# Minibinder contacts on an AIG2 family protein

A phenylalanine on one of the target's helices stood out in this site, because the starting binder gathered aromatic and aliphatic side chains around its ring. The target was an AIG2 family protein from Methanohalobium, possibly a single domain of it, and the binder was a helical miniprotein of 74 residues. All structures and binding outcomes described here were computed predictions, not measurements.

Target sequence: MYVFVYGTLKSGCVNSNLLNDADFISSASTIDKYTMLDFGIFPGVVEGNTSKIYGEVYDVDFNTLVSIDEFEGVWFCRDEVRLDNNIIAYMYFLVQIPDAFDNKYEIVESGNWQC

Starting binder: FDWEKEFEKMSREERMEFIFTLIEILQNQTGLEFDVDEGMTEEELEEIARELEEHGGDPNIVELLKKLIPKYFQ

Structure prediction before any mutation:
């Protein structure tokens, strides 16, 4: 199963250990455009038309996918996206945000978040 | 985004709500549950932060939480 990660799960970022048992496939970007928000401590992607999203593709087993789902919690939900390398992968979309974070972000115009 | 600077702009009520939100995020990540309220002491909140860190809470969120707790009680 392919998972495309753009935030704190990326190689060299603070939560990359969740992918320790996964196989790195490649860097990639989404075919479609979205809007990436940076909350300072993590990014999130919502529907929008700001940029492609840049990140990394991993081949994960079911146990790893469950672990990522649990870590992402109720604020993120995964859906399939087409990538520029012809892979279809799961990407985590921000579907809910706590009130305390409302309007407390910056737009990542490039679509490429750096930890 | 600079949460320490933003925190300084918040009301006292907003500051505590933000701390509770960080704890909620970490609880979702770790599976731990704490009964938090506005009556908690600085020491009680710092113990919660330590427990969340030990059980795999996001290090960036834990670091921010640890910085903001003492600022709330100043």
């Amino acid at each position: 199963m392919y998972v495309f990660v753009y935030g704190t799960l990326k190689s060299g970022c603070v939560n990359s250990n969740l992918l320790n048992d996964a196989d790195f496939i490649s860097s990639a970007s989404t075919i479609d455009k979205y809007t990436m928000l940076d909350f300072g401590i993590f990014p999130g992607v919502v529907e929008g038309n700001t940029s492609k999203i840049y990140g990394e593709v991993y081949d994960v087993d079911f146990n790893t996918l469950v672990s990522i789902d649990e870590f992402e919690g109720v604020w993120f939900c995964r859906d399939e996206v087409r990538l520029d390398n012809n892979i279809i992968a799961y990407m985590y979309f921000l579907v809910q945000i706590p009130d305390a974070f409302d309007n407390k972000y910056e737009i990542v115009e490039s679509g490429n978040w750096q930890c | 985004f600079d949460w320490e600077k933003e925190f300084e702009k918040m009301s006292r009520e907003e500051r505590m709500e933000f701390i509770f939100t960080l704890i909620e995020i970490l609880q979702n990540q770790t599976g731990l549950e704490f009964d938090v309220d506005e009556g908690m002491t600085e020491e009680e909140l710092e113990e919660i932060a330590r427990e969340l860190e030990e059980h795999g809470g996001d290090p960036n969120i834990v670091e921010l939480l640890k910085k903001l707790i003492p600022k709330y009680f100043q």

That phenylalanine, target F101, touched binder W3, F18, T21 and I25. The binder's N-terminal end lay against target K104, while its fourth helix and the preceding loop met target V14, N15, I41 and F42. Each step made substitutions in the best design so far, called the incumbent, and was compared with it.

## The aromatic patch and its flanks

Step 1 combined F1M and D58N. Binder F1 had rested against target K104, and binder D58 had formed a hydrogen bond with target N15. The pair was predicted to be neutral, so the starting design remained the incumbent. M1 still met target K104, but N58 only grazed target N15 and its surroundings. Binder E6 stopped packing against target K104, while binder N60 gained a hydrogen bond to the backbone of target I41, which may have offset the losses.

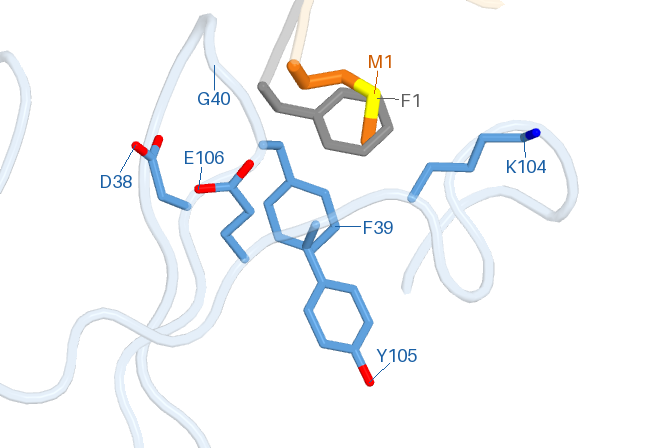
F1M is shown with the old side chain in gray, the new one in orange, and target residues including F39, K104 and Y105 in blue. Only one of the repeated predictions is pictured each time, with dashes for its possible hydrogen bonds; a bond that most other predictions lack is treated as absent in the text.

Step 2 paired I25M with L68N. In helix 2, I25 had touched target W75 and F101, whereas L68 in helix 4 had no lasting partner on the target. Predicted affinity increased, and both substitutions were carried forward. M25 kept the old contacts and also reached target F42, and binder L22 settled against target F101. N68 stayed out of the interface. The longer, flexible methionine probably fitted among the aromatic rings better than branched isoleucine, although neither substitution was tested alone.

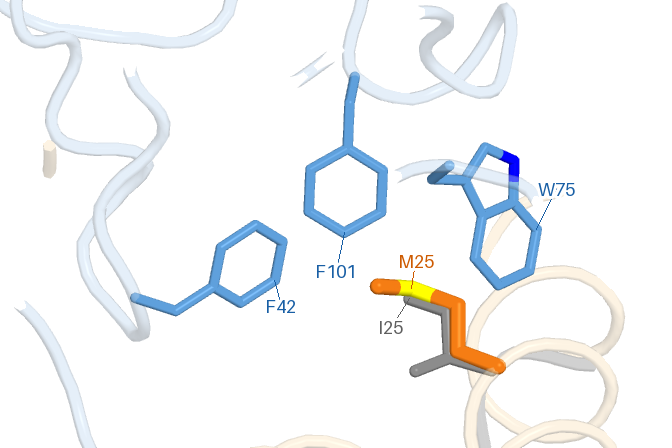
I25M is shown with target F42, W75 and F101.

## Helix 4 and the scaffold before it

In step 3, D58L and L64M replaced the aspartate bonded to target N15 and the leucine lying against target I41. Predicted affinity decreased sharply, and the pair was dropped. The binder could not be placed reliably, so no new contacts could be read. A leucine side chain cannot form aspartate's hydrogen bond, but that bond had also vanished in the neutral first step, so its loss alone was an incomplete explanation.

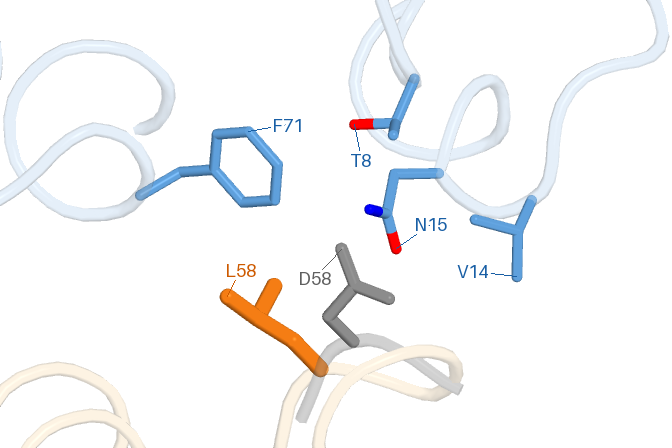
D58L is shown with target T8, V14, N15 and F71.

Step 4 introduced G56F, at a loop glycine that had only brushed target F71, and P59T, at a helix 4 proline that had touched target V14. The combination was predicted to be strongly deleterious and was not kept. F56 leaned on target I41, which T59 scarcely reached. Binder D58 lost its bond to target N15, and binder N60 left target V14 and I41. Elsewhere, binder M10 and F18 gained packing, but binder E17 came near the like-charged target D99. A bulky ring in place of glycine, the loss of proline's rigidity, or both may have shifted the binder.

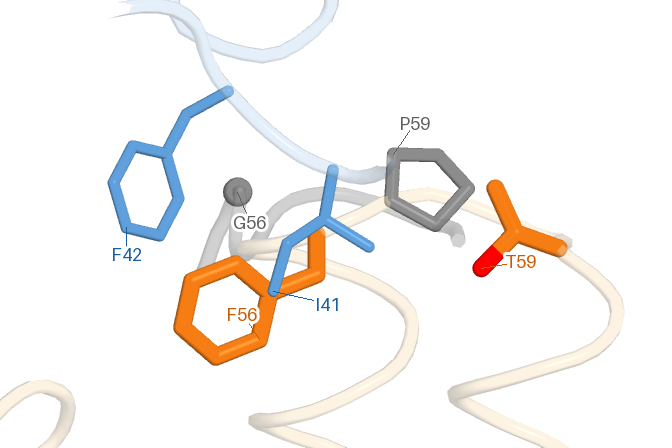
G56F and P59T are shown with target I41 and F42, with the old binder laid onto the new pose.

Step 5 made the single substitution E46M in helix 3, where the glutamate had no persistent target contact. Predicted affinity was essentially unchanged, and the incumbent stayed. Methionine found no partner either, which probably explained why removing the charge mattered so little.

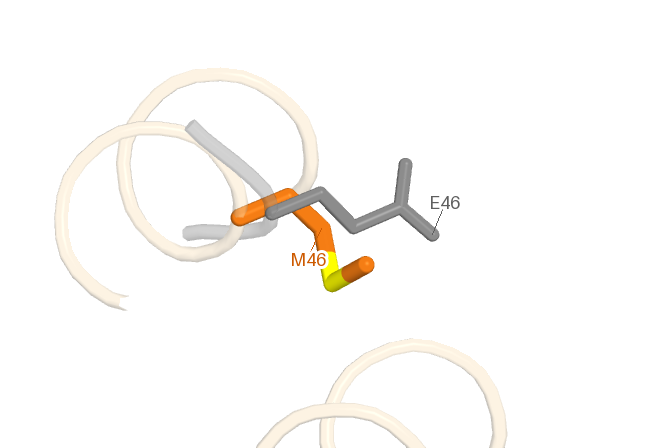
E46M is shown with no target residue close enough to be drawn.

## Helix 2 beside target F71

Step 6 combined E6Q and Q29R. In helix 1, E6 had packed against target K104 and formed a salt bridge with it, while Q29 in helix 2 had lain against target F71. A large decrease in predicted affinity ruled the pair out. Q6 kept the packing without the salt bridge, and R29 stayed on target F71 while adding a hydrogen bond to target N17. Binder W3 and F18 gained contacts with target F39 and A100, respectively, but binder L22 left target F101. The lost charge pair was a plausible cost, though the arginine may also have contributed.

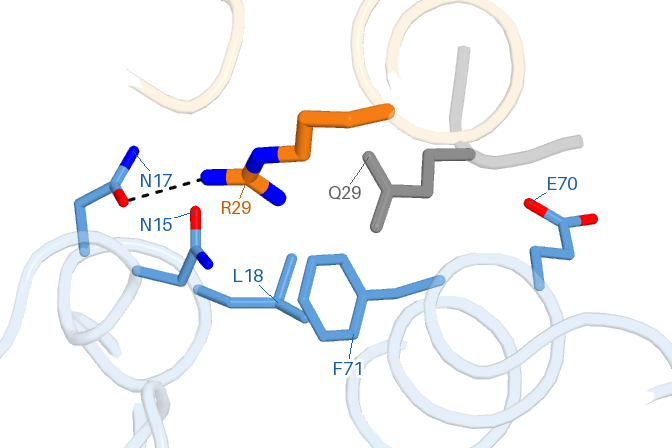
Q29R is shown with target N15, N17, E70 and F71.

Step 7 changed only the glutamine on target F71, through Q29L. This was predicted to be highly deleterious, and Q29 was retained. Leucine still touched the ring, yet binder L22 lost target F101 and binder N60 lost target V14. An aromatic neighbour thus did not guarantee a preference for a hydrophobic side chain. The branched leucine may have altered how the binder sat across the site.

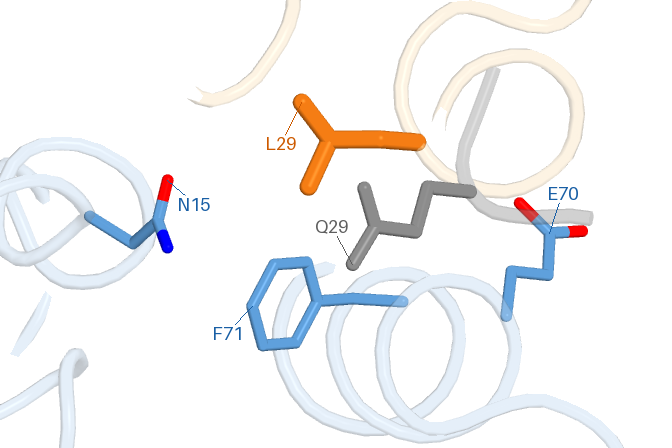
Q29L is shown with target N15, E70 and F71.

In step 8, Q29M at that same contact accompanied T21S, whose threonine had touched target P98, A100 and F101. Predicted affinity decreased, leaving the incumbent in place. M29 remained on target F71, but S21 held only target A100. Binder N60 again lost target V14, although binder N28 bonded to the backbone of target V74 and binder I61 reached target I41. The missing threonine methyl group, the missing glutamine amide, or both could have been responsible.

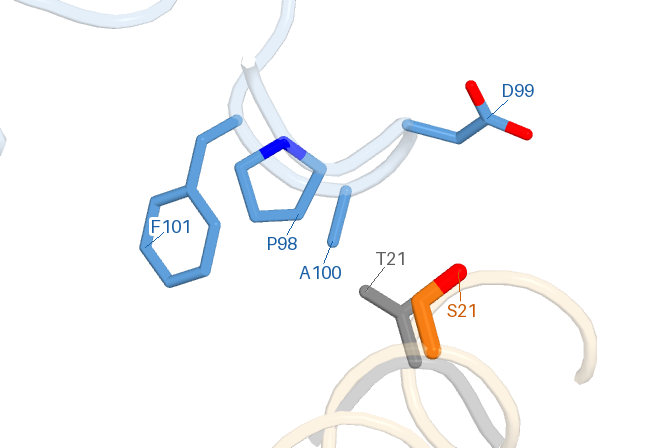
T21S is shown with target P98, D99, A100 and F101.

## The N-terminal end at target K104

Step 9, E6K, reversed the charge of the glutamate paired with target K104. The reversal was predicted to be deleterious and was discarded. K6 made no lasting target contact, and new packing of binder F1 against target F39, G40 and E106 did not compensate. Together with step 6, this suggested that a negative charge opposite the target's lysine was useful.

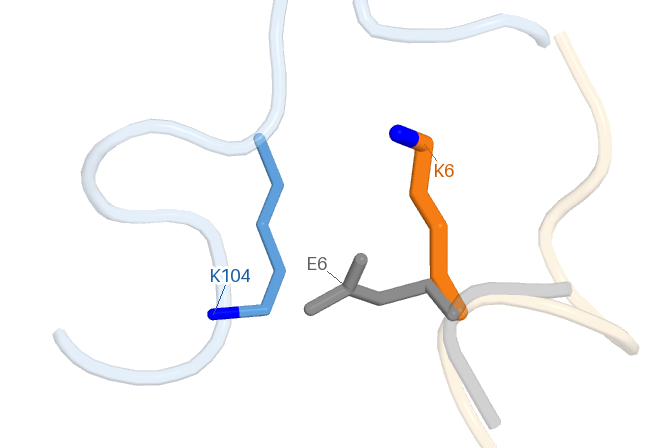
E6K is shown with target K104.

Step 10, F1Y, added a hydroxyl to the ring that touched target K104 and Y105 in the incumbent. Predicted affinity fell, so phenylalanine stayed. Y1 had the same partners, and the contacts therefore did not explain the result.

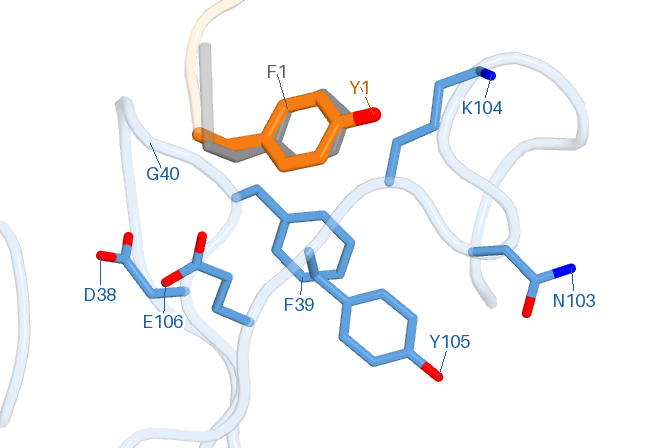
F1Y is shown with target residues including D38, K104 and Y105.

Step 11 brought together W3Y and F18V. In helix 1, W3 had formed a hydrogen bond to the backbone of target F39 and packed against target F101 and K104; binder F18 had also touched target F101. Predicted affinity dropped steeply, and neither substitution was kept. Y3 bonded instead to the backbone of target D38 and lay against target F39, G40 and K104, while V18 met target A100. Binder E6 lost its salt bridge, and binder F1 traded target Y105 for E106. Both new residues had left target F101, which probably mattered, though their effects could not be separated.

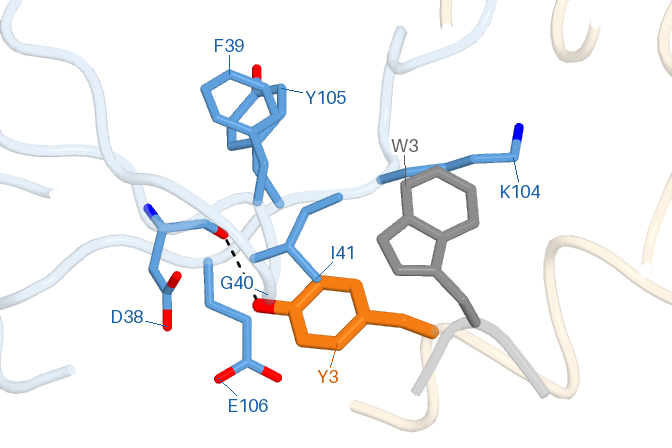
W3Y is shown with target D38, F39, G40 and K104.

## Around target W75 and F101

Step 12 placed N28M in helix 2, where the asparagine had touched target W75. The substitution was predicted to be neutral and was not adopted. M28 spread across target G73, V74 and W75. Wider contact with this loop brought no evident gain, perhaps because ordering a flexible side chain offset the extra packing.

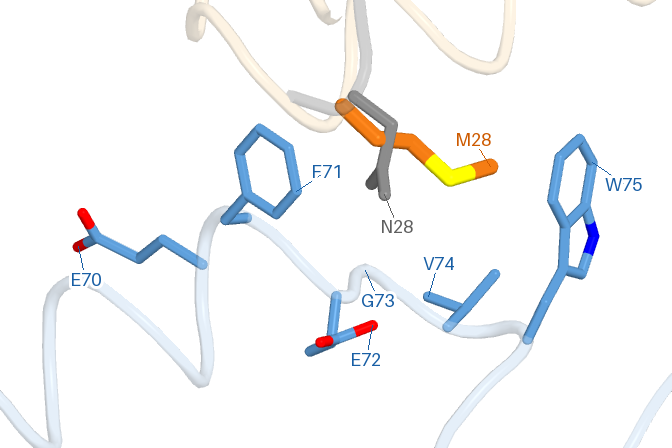
N28M is shown with target G73, V74 and W75.

Step 13 combined F18N, at the ring touching target F101, with E24D, at a helix 2 position without a regular target partner. The pair was predicted to be strongly deleterious and was rejected. The binder adopted a different pose, in which N18 bonded to the backbone of target V95 and I97, and D24 bonded to and packed against target N103. As in step 11, losing the ring may have loosened the hydrophobic cluster, but F18 was never changed alone.

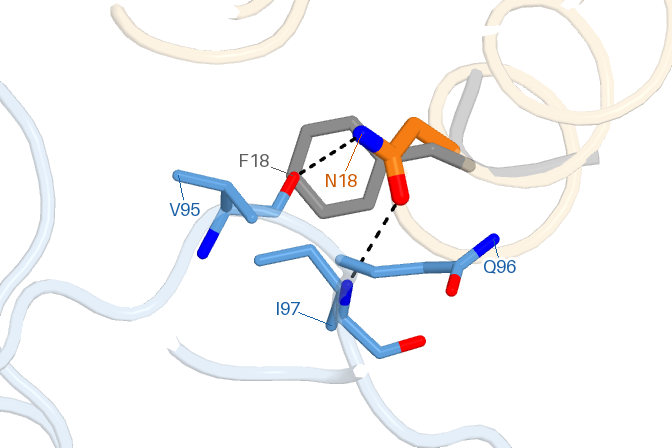
F18N is shown with target V95, Q96 and I97, with the old binder laid onto the new pose.

Step 14, W3T, changed only the tryptophan that linked target F39, F101 and K104. Predicted affinity decreased greatly, and W3 was kept. The small threonine merely skimmed target F39, G40 and I41, and binder E6 lost both its packing and its salt bridge with target K104. Binder F1 and F18 picked up target E106 and A100, respectively. That salt bridge had also disappeared in the W3Y variant, suggesting that the indole both supplied contacts and held helix 1 in position.

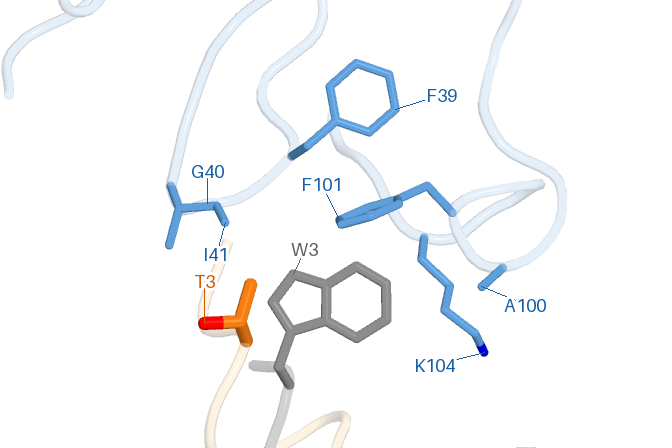
W3T is shown with target F39, G40, I41, F101 and K104.

## The N-terminus and helix 4

In step 15, F1K replaced the ring on target K104 and Y105, and L64I replaced the leucine on target I41. Predicted affinity decreased, and the incumbent stood. I64 still met target I41, but K1 retained only target K104. Binder E6 no longer packed on that lysine, and binder N60 left target V14. Placing one lysine against another may have been unfavorable, although the altered branching at binder position 64 could also have contributed.

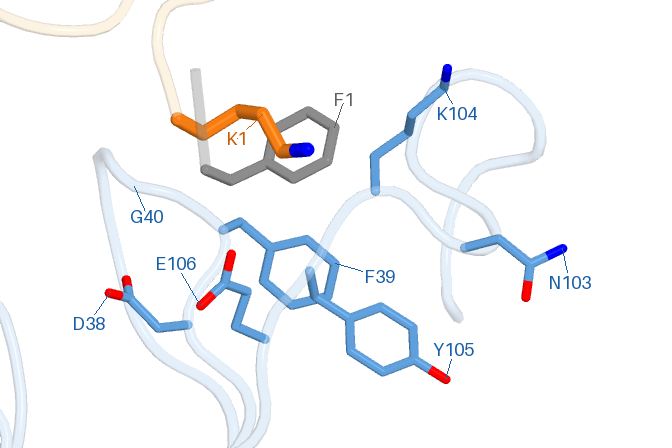
F1K is shown with target residues including K104, Y105 and E106.

Step 16 made P59K, replacing the proline that had rested on target V14. The substitution was predicted to be beneficial and was carried forward. K59 preserved that packing and added a backbone hydrogen bond with target N15 and a hydrogen bond to target N17. Binder Q29 gained a bond to the backbone of target F71, while binder N60 lost target V14. Unlike proline, lysine has a backbone NH and a long side chain with a polar tip. Its reach may have mattered, since the shorter threonine, tried alongside G56F, had made no such bonds.

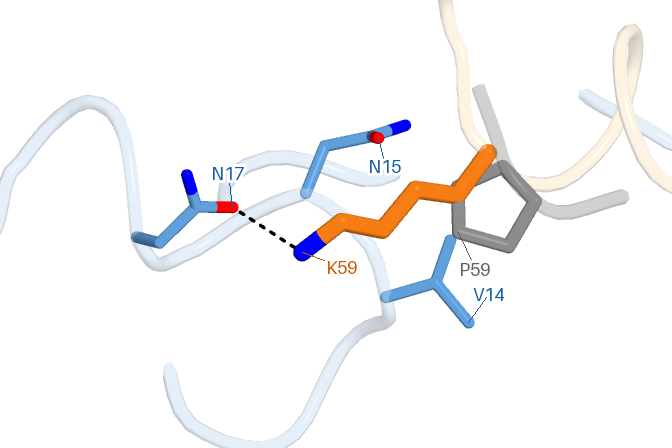
P59K is shown with target V14, N15 and N17.

## The whole interface

The best design carried I25M, L68N and P59K. Its predicted affinity was far higher than that of the starting binder, and its interface was modelled with confidence.

Final binder: FDWEKEFEKMSREERMEFIFTLIEMLQNQTGLEFDVDEGMTEEELEEIARELEEHGGDKNIVELLKKNIPKYFQ

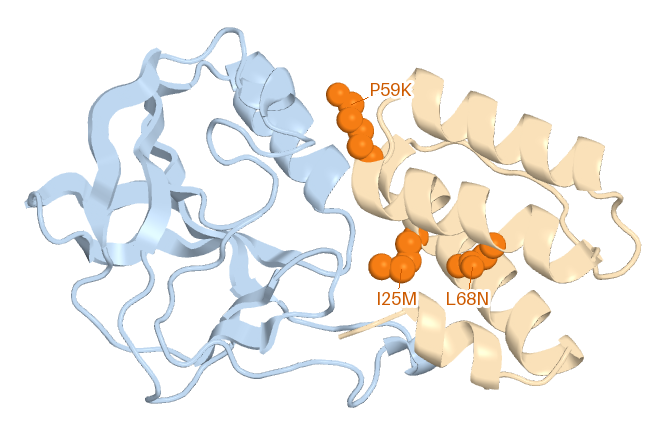
The final complex is shown with the target in pale blue, the binder in pale orange, and the side chains that differ from the start as orange spheres.

The predictions favored hydrophobic cover for target F42, W75, P98 and F101, supplied by a flexible methionine at binder position 25 together with F18, T21 and L22. Near target K104, they favored binder F1, tryptophan at position 3 and an acidic residue at position 6. Beside target N15, N17 and F71, they favored side chains able to both pack and form hydrogen bonds, namely binder Q29, D58 and K59. Binder N60, I61 and L64 completed the contact with target I41 and F42, while binder positions 28 and 46 tolerated methionine without gain.

The clearest changes to avoid were shrinking binder W3, reversing the charge of E6, and introducing Q29L or F1Y. The predictions also disfavored variants that removed binder F18, trimmed T21, or put large hydrophobic residues at positions 56 or 58, though that evidence came only from paired substitutions.